# Nanobody design against an SH2 domain-containing protein

Target, an SH2 domain-containing protein: MHCRTEWIYPIDENLEKQLRQVAYFCRFAHRNNVISALLEQSEGAFVIRLSESKRKCLALSVRVPFSHNPTGVSHYLIIRNNNGFKLRGSNKYFPSIPMLVTHHSVMPEQLPCRLIFAHWGNRWKCTETNNNYDYPPNDNDDKCSKVGNDNQ

Starting nanobody, numbered sequentially along the chain: QVQLVESGGGLVQPGGSLRLSCAASGFTISRLLMGWYRQAPGKQRELVARFYRRRVIWYADSVKGRFTISGDNAKNTVYLQMNSLKPEDTAVYYCNAIDFGLGRDGSEKFYWGQGTQVTVSS

The predicted pose of the binder on its target:
Amino acid sequence: MHCRTEWIYPIDENLEKQLRQVAYFCRFAHRNNVISALLEQSEGAFVIRLSESKRKCLALSVRVPFSHNPTGVSHYLIIRNNNGFKLRGSNKYFPSIPMLVTHHSVMPEQLPCRLIFAHWGNRWKCTETNNNYDYPPNDNDDKCSKVGNDNQ
Amino acid sequence: QVQLVESGGGLVQPGGSLRLSCAASGFTISRLLMGWYRQAPGKQRELVARFYRRRVIWYADSVKGRFTISGDNAKNTVYLQMNSLKPEDTAVYYCNAIDFGLGRDGSEKFYWGQGTQVTVSS
Repeated sequence: MHCRTEWIYPIDENLEKQLRQVAYFCRFAHRNNVISALLEQSEGAFVIRLSESKRKCLALSVRVPFSHNPTGVSHYLIIRNNNGFKLRGSNKYFPSIPMLVTHHSVMPEQLPCRLIFAHWGNRWKCTETNNNYDYPPNDNDDKCSKVGNDNQ
Repeated sequence: QVQLVESGGGLVQPGGSLRLSCAASGFTISRLLMGWYRQAPGKQRELVARFYRRRVIWYADSVKGRFTISGDNAKNTVYLQMNSLKPEDTAVYYCNAIDFGLGRDGSEKFYWGQGTQVTVSS
């Protein structure tokens, strides 16, 4: 089961169309499954997903050096507004998620390493994560939290 | 809850070998990010090796080629084989496990053993 067969809220139709064509997007990936998969990849491998704690944000999960994070995986919020997409804490906006990730594969900016486009084969196992969750409640914590990592 | 018990430390001459064991209970080691840290007197605890599932995923440069981390799922135990020991390896060695948790906002839990002393001295 691919995540794209589930509800896309708050992701709009344009964003969904863009992200259906990339291997690194998994809308409803459980955080722990993302960590497990990334620990099997080289530094810089990444997944884009909905934030589990911030309904209106995407999360970027990255396999990072153990010197940066002893768990080997860090999570960053992606903010969307009328200027486009950015990593929280950055002042650089991008018109699309593919452009954001491509930029950070060359210029890491605030990330501890450059992103790499890992070979996920038949897309990473996002399809095994089905609708075992309800949608998170919509509440006033939808503003993305502080710089660096999302959802604690 | 996860409990970790280290064993195998001791006094050894330079160039000698020791094998540390970390017996885990409460969770299977295949579900945990396992590792060994060490702490010399007056120094901060440093990561020595990381092991996930059946694979080594990292060694500190200071131990590469001399130390080998491994696991035995049947015994629920992780090992650190230490060869060609040097006085600089003298430290308390701690087993560490990280459980990523479950659910929407699962948080990592770090578990530590009590430590086992390794002393490398002539």

All structures and outcomes here are a model's predictions, plausible but untested by experiment.

## CDR3 and the target's helix and loops

What happens when the binder takes F to S at position 100 and R to K at position 104? In CDR3, F100 rests against the target's I35, L39 and T71, while R104 only grazes target residues E52 and P137.

The variant ranks far worse than its parent sequence, the starting design, and is dropped. The model cannot place it reliably. Serine probably leaves the hydrophobic patch at target I35 and L39 uncovered, although the two swaps are not tested apart.

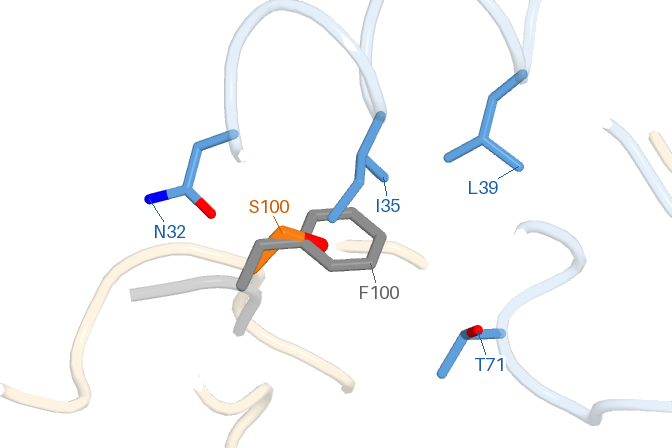
F to S at position 100, overlaid on the parent's pose, with the old side chain gray, the new one orange and target N32, I35, L39 and T71 blue. Only one of the repeated predictions is pictured each time, with dashes for its possible hydrogen bonds; some don't hold up in repeat predictions, and the text doesn't count them.

How does D to G at position 105 fare alongside E to P at position 108? Binder D105 brushes the target's N151 and Q152, and E108 forms a salt bridge with target R31.

This pair ranks worse, so the parent sequence stays. No dependable pose emerges. Proline cannot make the salt bridge, and both new residues alter backbone flexibility, so lost charge or a reshaped loop could be responsible.

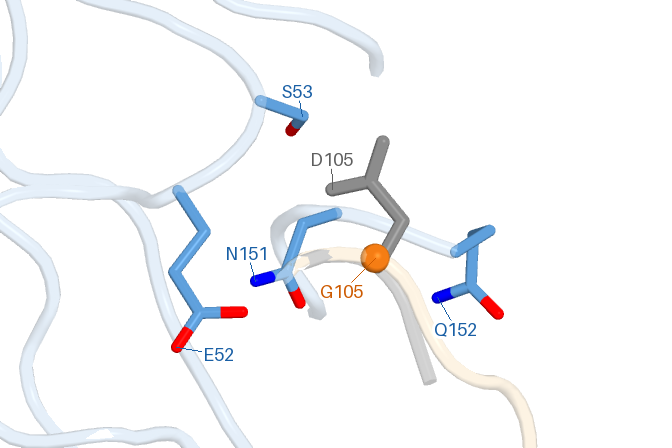
D to G at position 105, overlaid on the parent's pose near target E52, S53, N151 and Q152.

Binder I98 lies against the target's T71, while G106 has no lasting contact. What follows from I to S at position 98 with G to Y at position 106?

The result ranks far worse and is discarded. Its position on the target is uncertain. Serine may be too small and polar to cover target T71, or CDR3 may need glycine's flexibility at 106.

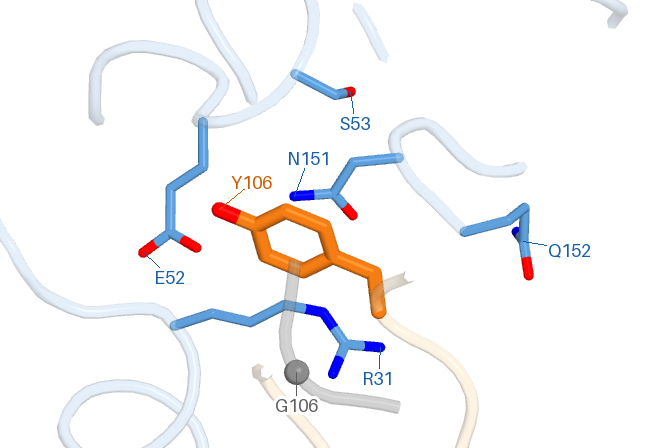
G to Y at position 106, overlaid on the parent's pose near target R31, E52, S53, N151 and Q152.

## CDR2 and its neighbors, facing target L39 and F66

In CDR2, Y52 hydrogen bonds to the target's S36 and leans on both S36 and L39, while I57 meets target F66. What do Y to F at position 52 and I to T at position 57 do?

They leave the ranking about the same, and neither is kept. F52 still touches target S36 and L39, T57 still meets target F66, and binder R55 gains a hydrogen bond to the backbone of target E40. The preserved packing, perhaps helped by that bond, may make up for the missing tyrosine hydroxyl.

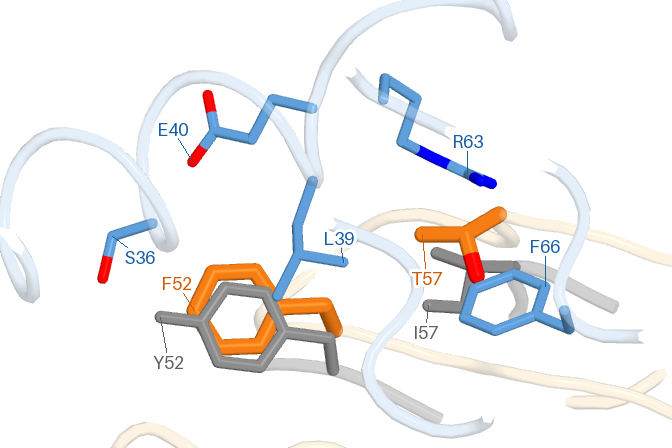
Y to F at position 52 and I to T at position 57, with target S36, L39, E40, R63 and F66.

What about R to Y at position 50 with F to R at position 110? Binder R50 lies along the target's F66 and hydrogen bonds to the backbone of target P70, a residue that CDR3's F110 also touches.

This variant ranks far worse, and the parent sequence stands. With no trustworthy pose, the cause is a guess: tyrosine may not reproduce arginine's reach to the backbone, and a charge at 110 may suit the nonpolar proline poorly.

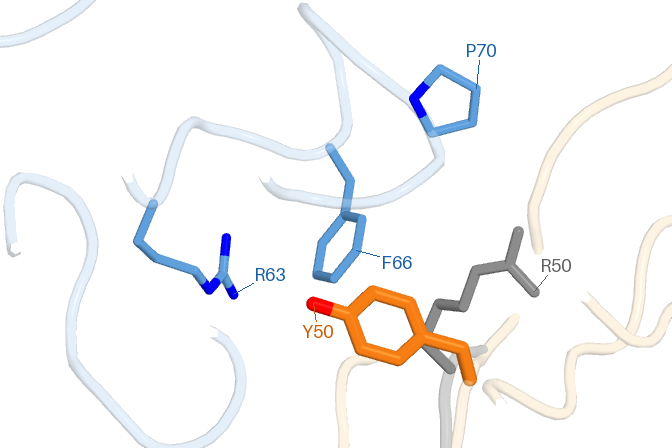
R to Y at position 50, overlaid on the parent's pose near target R63, F66 and P70.

CDR1's L33 contacts the target's T71, and CDR2's R55 rests on target E40. How does the binder respond to L to I at position 33 with R to F at position 55?

It ranks far worse, so both swaps are dropped. The model finds no convincing arrangement for the complex. Isoleucine branches nearer the backbone and may fit badly, while phenylalanine offers the acidic target E40 no complementary charge. Either could matter.

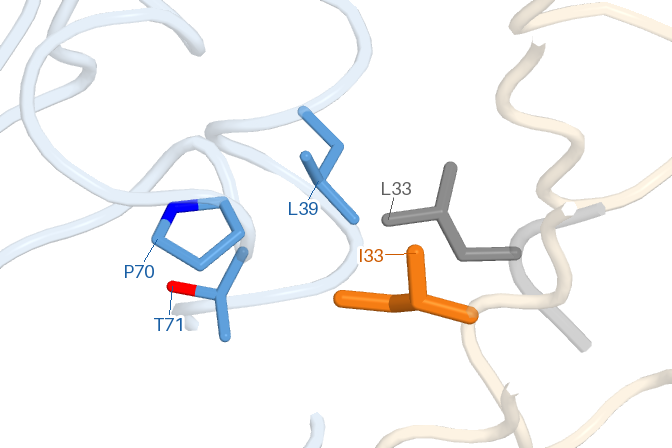
L to I at position 33, with target L39, P70 and T71.

What comes of I to M at position 57 with L to R at position 102? Binder I57 sits against the target's F66, and L102 in CDR3 only skims target N32.

The variant ranks better and becomes the parent sequence. M57 reaches target L39 as well as F66, while R102 makes no stable contact. Framework residue L47 moves from target F66 to P70, which binder F110 stops touching. Flexible methionine may fill this hydrophobic surface more fully, or arginine may suit an exposed position better than leucine.

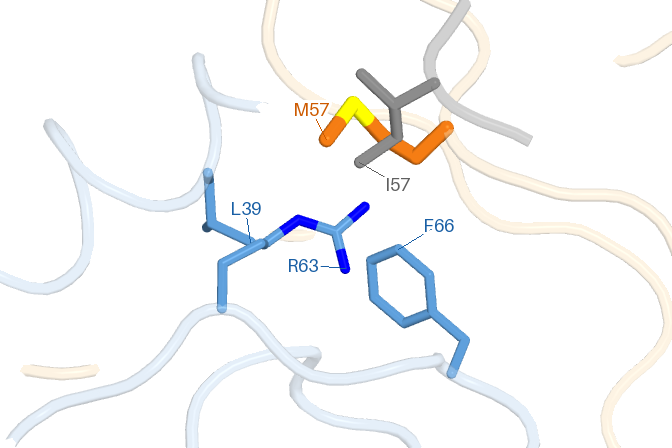
I to M at position 57, with target L39, R63 and F66.

## The middle of CDR3 and the CDR2 face

Neither V56 in CDR2 nor D105 in CDR3 consistently touches the target in this parent sequence. What is the effect of V to A at position 56 with D to Y at position 105?

The pair ranks better, and both swaps carry forward. In a shifted pose, Y105 nestles among the target's R31, V34, I35, R49, E52 and H75 and makes a backbone hydrogen bond to E52. Binder L33 picks up target F66, while F100 trades target N32 for T71 and a backbone hydrogen bond to R31. The salt bridges from binder R55 to target E40 and binder E108 to target R31 disappear. The surface buried by tyrosine plausibly outweighs these losses, though A56 may contribute.

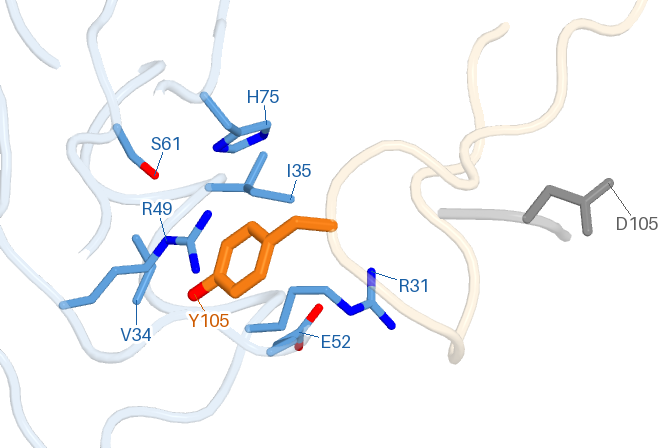
D to Y at position 105, with the old binder overlaid on the new pose near target R31, V34, I35, R49, E52, S61 and H75.

Binder Y105 now occupies that patch, and Y52 rests on the target's S36 and L39. Where does Y to P at position 52 with Y to I at position 105 land?

It ranks far worse and is set aside. No reliable pose is available. Both aromatic rings are gone and proline may distort CDR2, so the damage cannot be assigned to one swap.

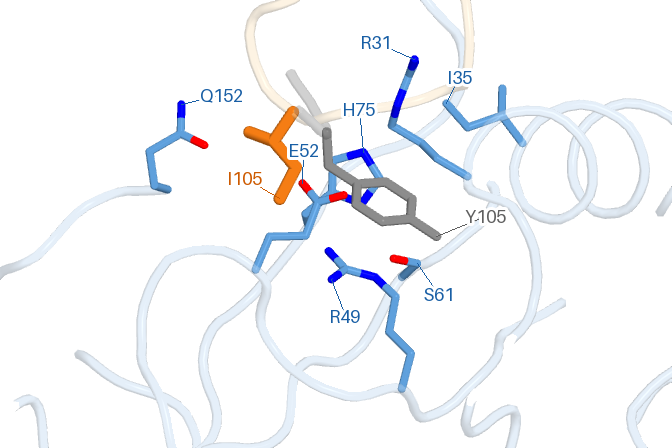
Y to I at position 105, overlaid on the parent's pose near target R31, I35, R49, E52, S61, H75 and Q152.

And M to L at position 57 with Y to G at position 105? Binder M57 now touches only the target's F66, while Y105 covers the patch around target I35 and E52.

This variant ranks worse, leaving the parent sequence in place. L57 keeps target F66, but G105 holds no contact and the pose moves. Binder Y52 regains its hydrogen bond and E108 its salt bridge, while binder L33, W58 and F100 lose target F66, S67 and T71, respectively. Since leucine preserves its contact, the missing ring is the likelier cause.

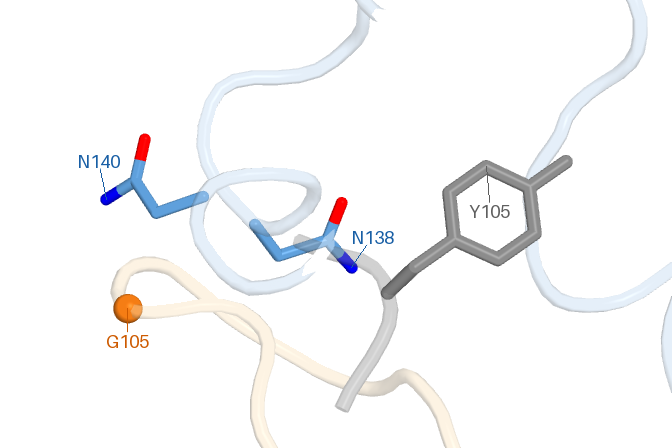
Y to G at position 105, with the old binder overlaid on the new pose and target N138 and N140 drawn.

How do R to S at position 50 and R to K at position 55 compare with the parent sequence? Binder R50 still touches the target's F66 and bonds to the backbone of target P70, while R55 scarcely reaches target E40.

Together they rank worse and are not kept. S50 retains target F66 but loses the hydrogen bond, K55 has no persistent partner, and binder W58 leaves target S67. Serine is probably too short to reach the target backbone, although the swap at 55 may share the blame.

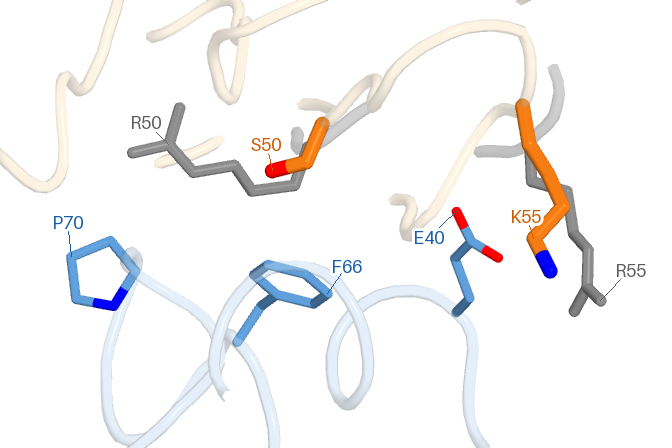
R to S at position 50 and R to K at position 55, with target E40, F66 and P70.

## The flanks of CDR3

Binder I98 sits against the target's T71. What does I to F at position 98 do by itself?

The variant ranks better and takes over as parent sequence. F98 keeps target T71 as the pose shifts. Binder Y52 hydrogen bonds to target S36, and F100 leaves target T71 while gaining N32 and S36. Binder F100 and G101 lose their backbone hydrogen bonds to target R31. This single swap earns the credit, perhaps because the larger side chain covers target T71 and lets F100 settle along the helix.

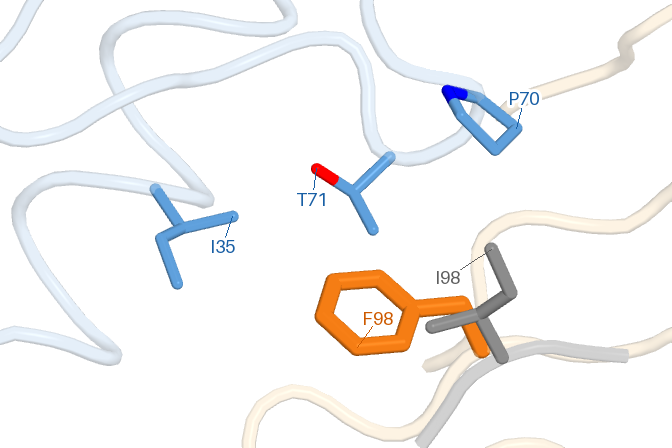
I to F at position 98, with target I35, P70 and T71.

Does S to R at position 107 matter, given that binder S107 has no regular target contact?

The variant ranks about level with the parent sequence, which stays. Arginine finds no partner either, suggesting that this position faces solvent.

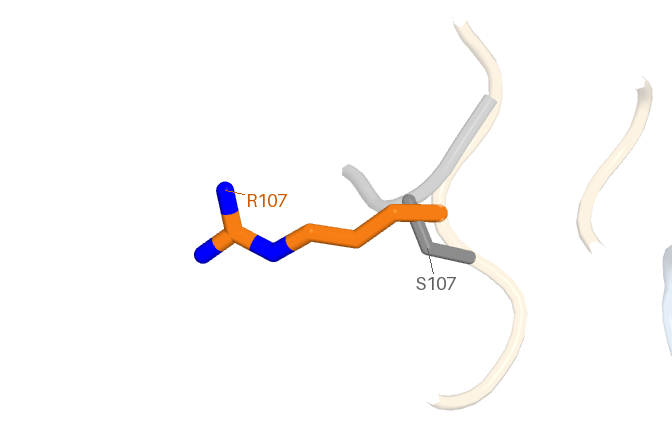
S to R at position 107, with no target residue close enough to draw.

Binder K109 also lacks a lasting target contact. What changes with K to T at position 109?

The ranking hardly moves, and the swap is left out. T109 stays clear of the target. Binder G101 gains a backbone hydrogen bond to target N32 and R104 meets target H30, but the contacts do not explain why these bring no benefit.

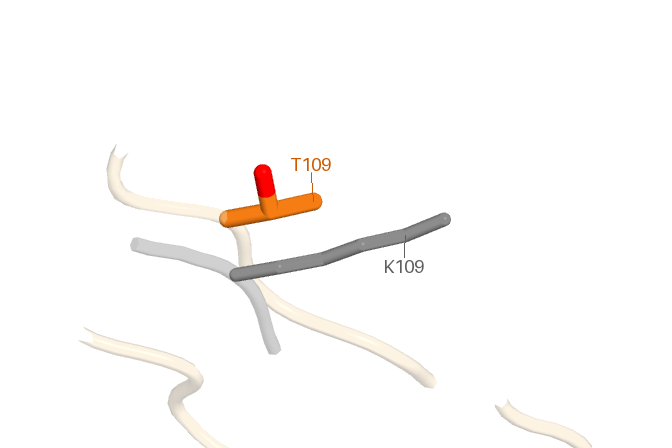
K to T at position 109, with no target residue in drawing range.

## CDR2 against the target's helix

Binder Y52 now hydrogen bonds to the target's S36 and lies against target L39 and E40. How does Y to F at position 52 fare alone?

It ranks about the same, so tyrosine stays. F52 keeps only target L39, which suggests that the ring matters more than the hydroxyl.

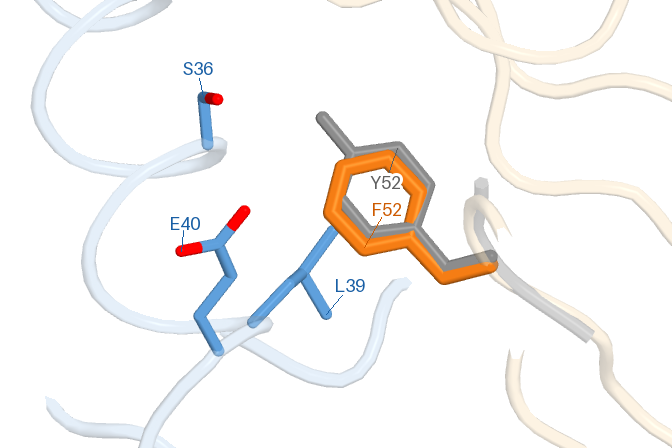
Y to F at position 52, with target S36, L39 and E40.

## The whole interface

The best design carries V to A at position 56, I to M at position 57, I to F at position 98, L to R at position 102 and D to Y at position 105. It ranks far better than the start, and its interface is predicted with confidence.

Final nanobody: QVQLVESGGGLVQPGGSLRLSCAASGFTISRLLMGWYRQAPGKQRELVARFYRRRAMWYADSVKGRFTISGDNAKNTVYLQMNSLKPEDTAVYYCNAFDFGRGRYGSEKFYWGQGTQVTVSS

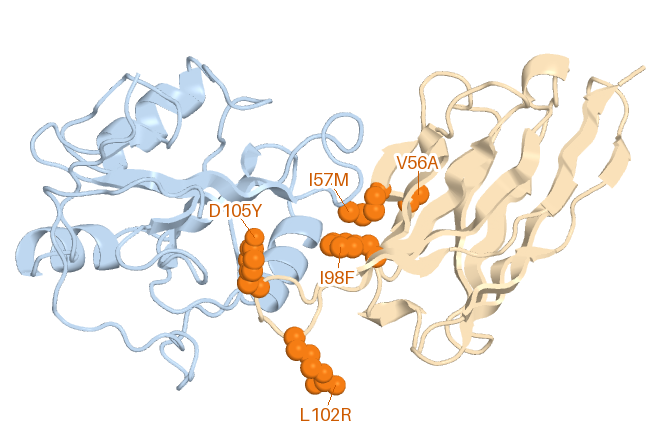
The final complex, with the target pale blue, the binder pale orange and side chains that differ from the start as orange spheres.

The predictions favor hydrophobic cover over the target's I35, L39, F66, P70 and T71. On the binder, that means aromatic rings at 52, 98 and 100, supported by L33, L47, M57, W58 and F110. Tyrosine and phenylalanine serve about equally at 52. Tyrosine is also favored at 105, although in the final pose it touches only target S53, so its exact seat is uncertain.

Among polar contacts, the predictions favor arginine at binder position 50, long enough to reach the backbone of target P70. Binder R53 pairs with target E40 and binder E108 with target R31, though the latter bridge comes and goes. Positions 107 and 109 tolerate the swaps tried.

The predictions argue against small residues at binder positions 50, 98, 100 and 105, and against proline at 52 or 108. Each of these warnings rests on paired swaps, so it is less certain than the gain from phenylalanine at 98.